# Substitutions in a minibinder against LptE

The target was the LPS-assembly lipoprotein LptE from a Pseudomonadota bacterium.

Target sequence: MIAAAGAAVALAPGCGFRPLYGAKSLGAVDSKLAQVKIGIIPDRVGQQLHNYLLDRINRKGRPKKPLYLLSVVIKLETERQAFEPDETATRAKLIFTADFKLQEIETETILLKNWARSVNSYNIVTSAIATRSAELDATDRAARDVSEEIRSLLAMYFQRRAAEPKS

Starting binder sequence: SEKVERIMKKFVREIRKAKGNKDKAIEIAVEAIRELAKEIGSENQAVQRVAAAVQKEPGYGDKFIKALMRRLLEINLGDEAFLRDYLNQ

Predicted structure:
């Protein structure tokens, strides 16, 4: 009695591409990001940015023996906009700039210097409390945006460094 | 504040001139922290601002900041929990 061989076709890869190159590159980059110590960023806005950076760079907790130091300096600027005929501004543009530097801790070598910027608008209204609340919300959004950009710039740096031939 | 700005600018100039003399740089930083703390009413905020300014300067890396934090613990200047947390990294 000869049983017909039913070919059990292995499940073909789905339509969702496996980002093999991206996944392995991102895994190596994530390993490097995990070794970054986030330096002191003063004031309330600095604490907000520091917390967002922890969430994005040190997702598995702060490194015990970090290899890199990320130093960040915040600069906040406000530009008044949308003036009424009496020259009263009705909107403001918050410009949040973070200058940053990545150093190797052991050698103190500067590996990367760059900046990230987020621009967020908010309304100036007659209620001072409401205007202050809008400014604080814009600042928080800016800190989040800048934290994402800083992570991206660090990731690109580590990705390029991993792709370079050794000298 | 104009006074805060003057304190910080003076500090940055002095720390740049002391480059290469770690003990002198620590004393300069401690004095700046005391001056700033008096002006802004918070030792912890003063520590953070002075340390962050040093982080920006060439020749002063994490090793120096840790030495400063240890010195601050020794003289009870700043927030003990914050200082110890930094040193544990």
């Amino acid at each position: 009695m000869i049983a017909a061989a039913g070919a059990a076709v292995a499940l073909a890869p789905g339509c969702g591409f496996r980002p093999l190159y991206g996944a392995k590159s991102l895994g190596a980059v994530d390993s490097k990001l995990a070794q970054v110590k986030i330096g002191i960023i003063p004031d309330r806005v600095g604490q907000q940015l520091h917390n967002y950076l922890l969430d994005r760079i040190n997702r598995k907790g702060r490194p015990k023996k970090p290899l890199y130091l990320l130093s960040v300096v915040i600069k906040l600027e406000t530009e008044r906009q949308a003036f009424e005929p009496d020259e009263t501004a009705t909107r403001a543009k918050l410009i949040f700039t973070a200058d940053f530097k990545l150093q190797e801790i052991e050698t103190e070598t500067i590996l990367l210097k760059n900046w990230a910027r987020s621009v967020n608008s908010y309304n100036i209204v007659t209620s001072a409390i409401a205007t202050r609340s809008a400014e604080l919300d814009a600042t928080d959004r800016a800190a989040r945006d800048v934290s994402e950009e800083i992570r991206s710039l660090l990731a690109m740096y580590f990705q390029r460094r991993a792709a370079e031939p050794k000298s | 504040s104009e006074k805060v700005e003057r304190i910080m600018k003076k500090f940055v100039r002095e720390i740049r001139k002391a480059k290469g003399n770690k003990d002198k740089a620590i004393e300069i930083a401690v004095e700046a922290i005391r001056e700033l703390a008096k002006e802004i009413g918070s030792e912890n905020q003063a520590v953070q601002r002075v340390a962050a300014a040093v982080q920006k300067e060439p020749g002063y890396g994490d090793k120096f900041i840790k030495a400063l934090m240890r010195r601050l613990l020794e003289i009870n200047l700043g927030d003990e929990a914050f200082l110890r947390d930094y040193l544990n990294q």

All structures and effects on binding were predicted computationally, not measured.

## 1. D62E

Binder D62, on helix 4, packed against target K37 and I105 and formed a salt bridge with K37. Against the starting design, D62E was predicted to bind better, and it became the baseline.

E62 kept these contacts, and the backbone of binder Y86 gained a hydrogen bond to target K37. The extra methylene may have let the charges pair in a geometry that also suited helix 5.

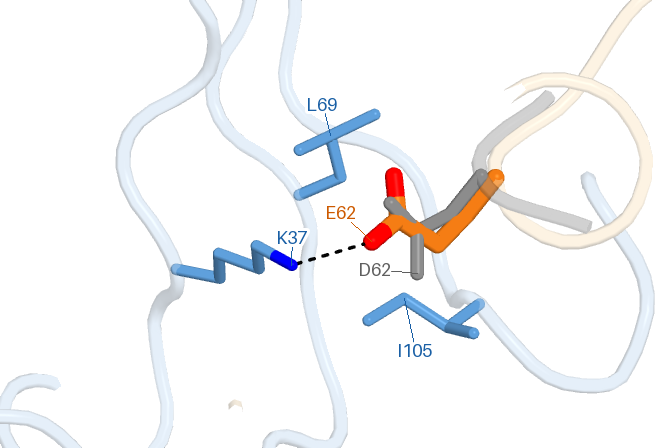
D62E with target K37, L69 and I105, showing the old side chain in gray, the new one in orange and target residues in blue. Each close-up shows one of several predicted models, with close polar atoms joined by dashes; the text goes by what most predictions agree on, which may be fewer bonds.

## 2. N88F

Binder N88, on helix 5, only grazed target K64. The N88F substitution greatly worsened predicted binding and was dropped.

F88 found no lasting partner. Target K37 lost its hydrogen bond with binder Y86, its packing with Q89 and its proximity to K66. The bulky ring may have disturbed how the binder's C-terminal end sat on the target.

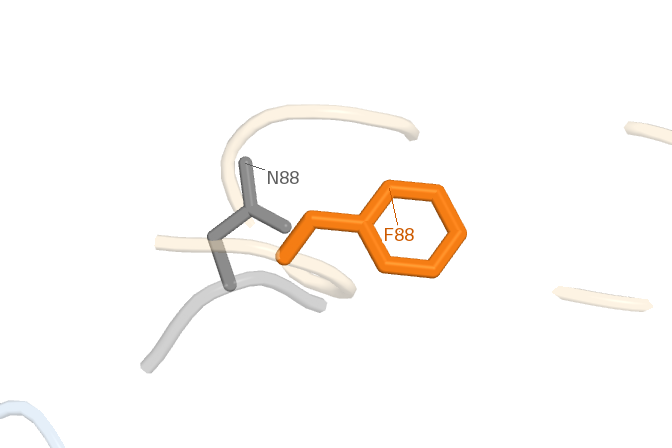
N88F, with no target residue near enough to be drawn.

## 3. Q89R

Q89, the binder's last residue, rested against target K37 and R62. Relative to the baseline, Q89R sharply lowered predicted affinity and was not kept.

The candidate could not be placed reliably on the target. Repulsion between the new arginine and those basic residues was a likely cause.

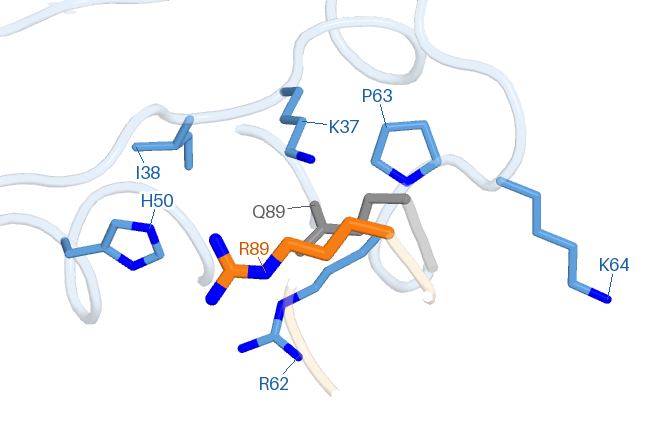
Q89R with nearby target residues, including K37, R62 and K64.

## 4. P58V

Binder P58 lay in the loop between helices 3 and 4, with no persistent target contact. The computed comparison of P58V with the baseline came out better, and the substitution was carried forward.

V58 made no stable contact either, so the contacts did not explain the gain. Removing proline's backbone constraint may have helped the flanking helices settle.

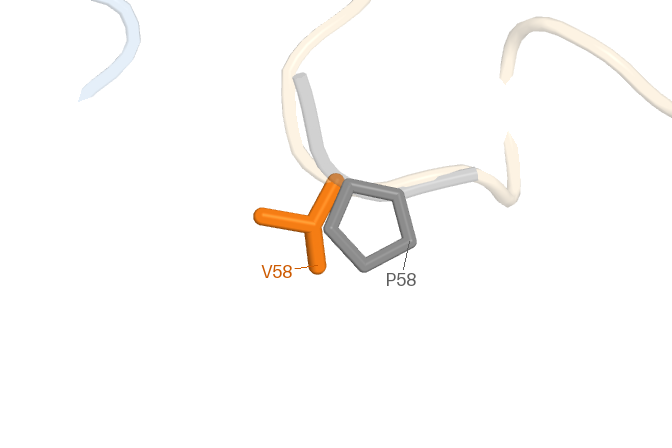
P58V, with no target residue within drawing range.

## 5. A52I

Binder A52, on helix 3, sat against target P42. The next candidate carried A52I, which made modelled binding far worse and was discarded.

No dependable binding pose emerged. Helix 3 probably approached the target too closely here to accommodate a larger, β-branched side chain.

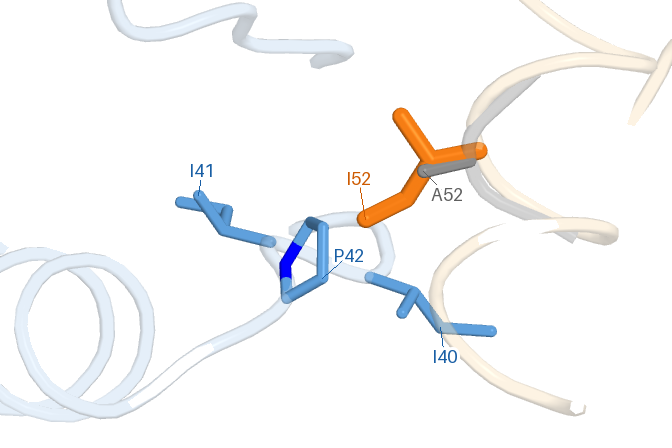
A52I overlaid on the baseline's pose, with target I40, I41 and P42.

## 6. E62K

Binder E62 held the salt bridge to target K37 and also touched I105. Compared with the baseline, E62K cut expected affinity steeply, so glutamate stayed.

The complex could no longer be modelled with confidence. Reversing the charge presumably turned attraction to target K37 into repulsion, consistent with both aspartate and glutamate having paired with it.

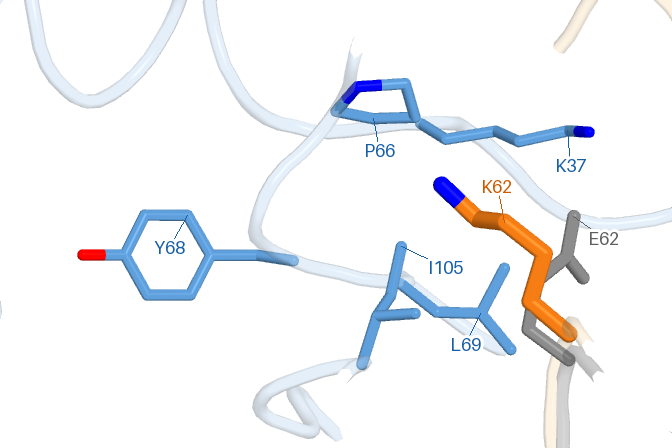
E62K overlaid on the baseline's pose, with target residues including K37, L69 and I105.

## 7. K63L

Binder K63, on helix 4, lay against target E106 and hydrogen-bonded to its backbone. For K63L versus the baseline, the prediction was worse, and lysine was retained.

L63 had no consistent contact with the target. Leucine is shorter and its side chain cannot donate a hydrogen bond, so it likely gave up that link with nothing in return.

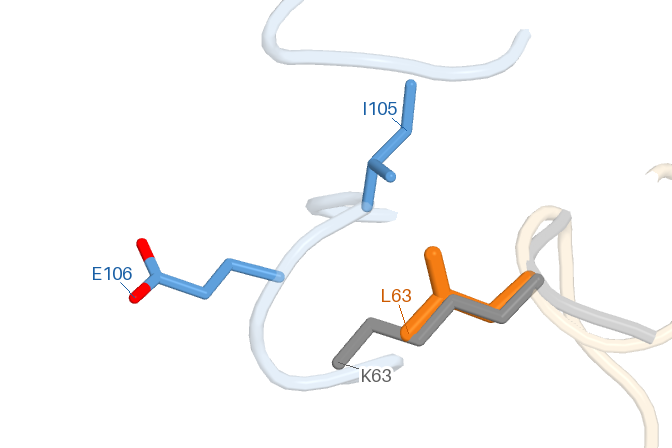
K63L with target I105 and E106.

## 8. Q55E

Binder Q55, on helix 3, packed against target G39 and I40 and hydrogen-bonded to the I40 backbone, while its own backbone bonded to target K101. Introducing Q55E greatly weakened computed binding, and the baseline stood.

E55 kept the G39 and I40 contacts but lost the K101 bond, and the binder shifted. On helix 4, E62 left target I105, K63 lost its bond to target E106, and K66 moved away from target K37. Unlike an amide, a carboxylate cannot donate a hydrogen bond and is costly to bury, which may have driven the shift.

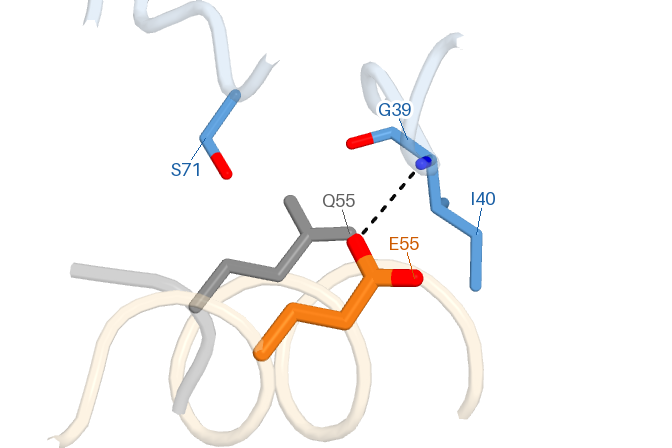
Q55E with target G39, I40 and S71.

## 9. Y86I

Binder Y86, on helix 5, leaned on target K37 and I40, and its backbone hydrogen-bonded to K37. Y86I took predicted affinity far below the baseline and was rejected.

The binder's placement became uncertain. Isoleucine, though hydrophobic, probably could not stand in for tyrosine's long, flat, polar-tipped side chain.

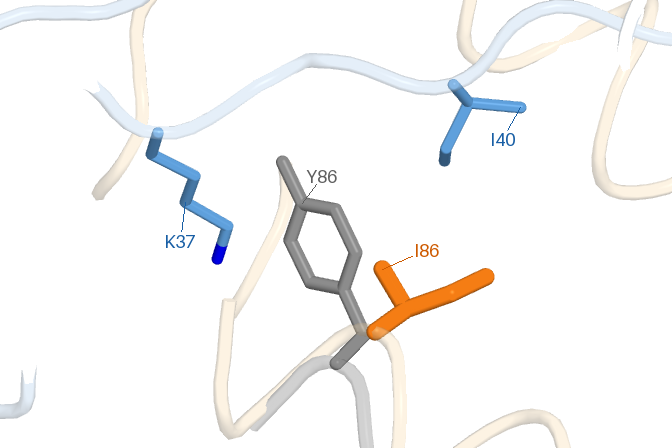
Y86I overlaid on the baseline's pose, with target K37 and I40.

## 10. Y86F

Y86F kept the binder ring that lay against target K37 and I40 and removed only its hydroxyl. Against the baseline, the modelled result was far worse, so tyrosine remained.

Again there was no reliable pose, suggesting that an aromatic ring alone was not enough. The contacts did not explain a need for the hydroxyl, since the hydrogen bond to target K37 came from the binder's backbone.

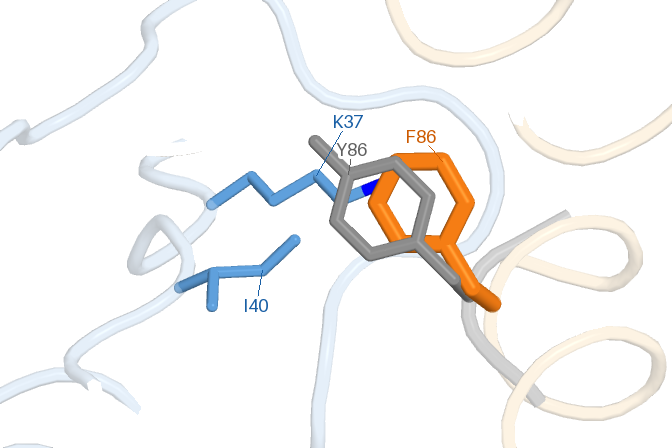
Y86F overlaid on the baseline's pose, with target K37 and I40.

## 11. Q48M

In the baseline, binder Q48 on helix 3 touched target I40. This candidate carried Q48M, which left predicted binding about the same and was not adopted.

M48 packed against both target I40 and P42. The position seemed to supply modest packing that either flexible side chain could provide.

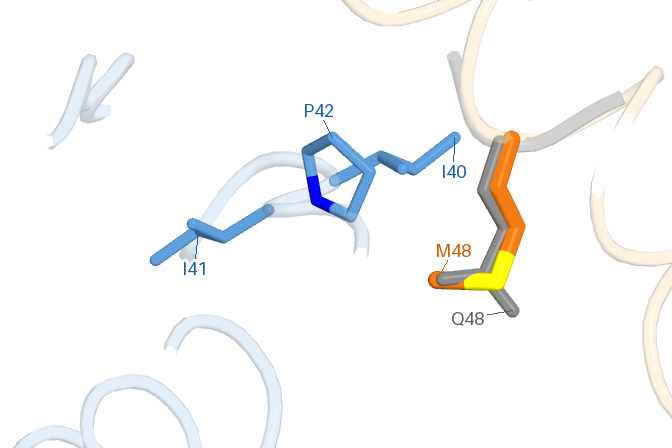
Q48M with target I40, I41 and P42.

## 12. R49Y

Binder R49, on helix 3, rested on target P42 and formed a salt bridge with D43. R49Y kept expected affinity near that of the baseline, and arginine stayed.

Y49 packed against target P42 and D43 and hydrogen-bonded to D43. Those interactions apparently made up for the lost salt bridge.

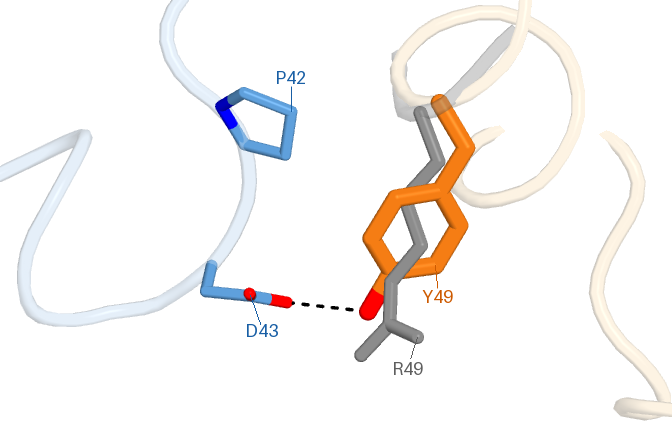
R49Y with target P42 and D43.

## 13. D85K

Binder D85, on helix 5, formed a salt bridge with target R62. Set against the baseline, D85K was computed to be far worse and was dropped.

No well-defined complex was obtained. As at binder position 62, a lysine facing a basic target residue probably replaced attraction with repulsion.

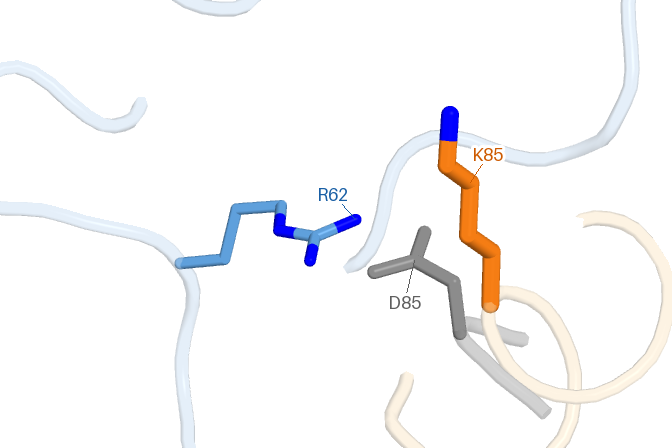
D85K overlaid on the baseline's pose, with target R62.

## 14. K56W

Binder K56, on helix 3, contacted only target V73. The K56W substitution improved predicted binding and joined the baseline.

W56 spread across target strand residues S71, V73, D99, F100, K101 and K113, and its backbone hydrogen-bonded to K101. Binder A52 gained contact with target I40, while binder K63 lost its bond to target E106. The broad indole likely covered enough new surface to outweigh that loss, and removing a positive charge near the target's lysines may also have helped.

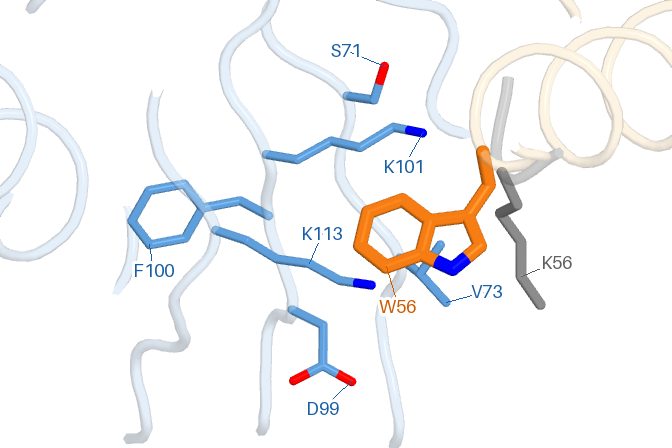
K56W with target S71, V73, D99, F100, K101 and K113.

## 15. Q55E

Q55E came up again, now with W56 present. In this baseline, binder Q55 touched target G39 and I40 and hydrogen-bonded to the I40 backbone. The substitution lowered modelled affinity and was not kept.

E55 moved onto target L69 and S71, hydrogen-bonding to S71 and, through its backbone, to K101. Binder K63 regained its bond to target E106, but binder A52 lost target I40 and binder W56 lost its bond to target K101. Glutamate again appeared ill suited to the site beside target I40, although the alternative contacts may have made the penalty milder than before.

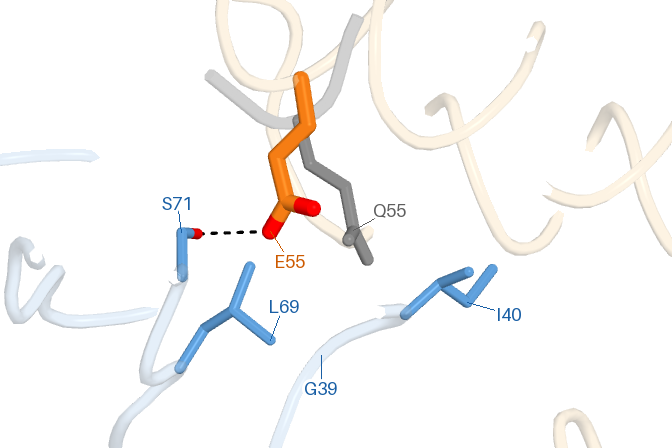
Q55E with target G39, I40, L69 and S71.

## Final design

The best design carried K56W+P58V+D62E. It was predicted to bind far better than the starting design, and its interface was modelled with confidence.

Final binder sequence: SEKVERIMKKFVREIRKAKGNKDKAIEIAVEAIRELAKEIGSENQAVQRVAAAVQWEVGYGEKFIKALMRRLLEINLGDEAFLRDYLNQ

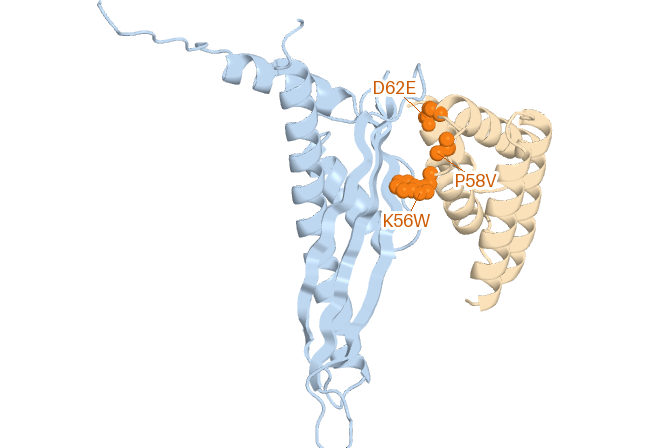
The whole final complex, with the target in pale blue, the binder in pale orange and the side chains of K56W+P58V+D62E as orange spheres.

## What the predictions favored

On binder helix 3, the predictions favored a small residue at 52 against target I40 and P42, neutral glutamine at 55 beside the I40 backbone, and tryptophan at 56 across the strands around V73 and K101. Binder positions 48 and 49 tolerated methionine and tyrosine, respectively. In the following loop, valine was preferred to proline at 58 despite lacking a stable contact.

On helices 4 and 5, they favored acidic residues facing the target's basic ones: glutamate at 62 for target K37 and aspartate at 85 for target R62. Tyrosine at binder position 86, against target K37 and I40, was strongly preferred to isoleucine or phenylalanine. Lysine was preferred to leucine at binder position 63, though its hydrogen bond was absent from the final design.

The predictions argued most strongly against giving the binder positive charge at 62, 85 or 89, glutamate at 55, branched bulk at 52 or phenylalanine at 88.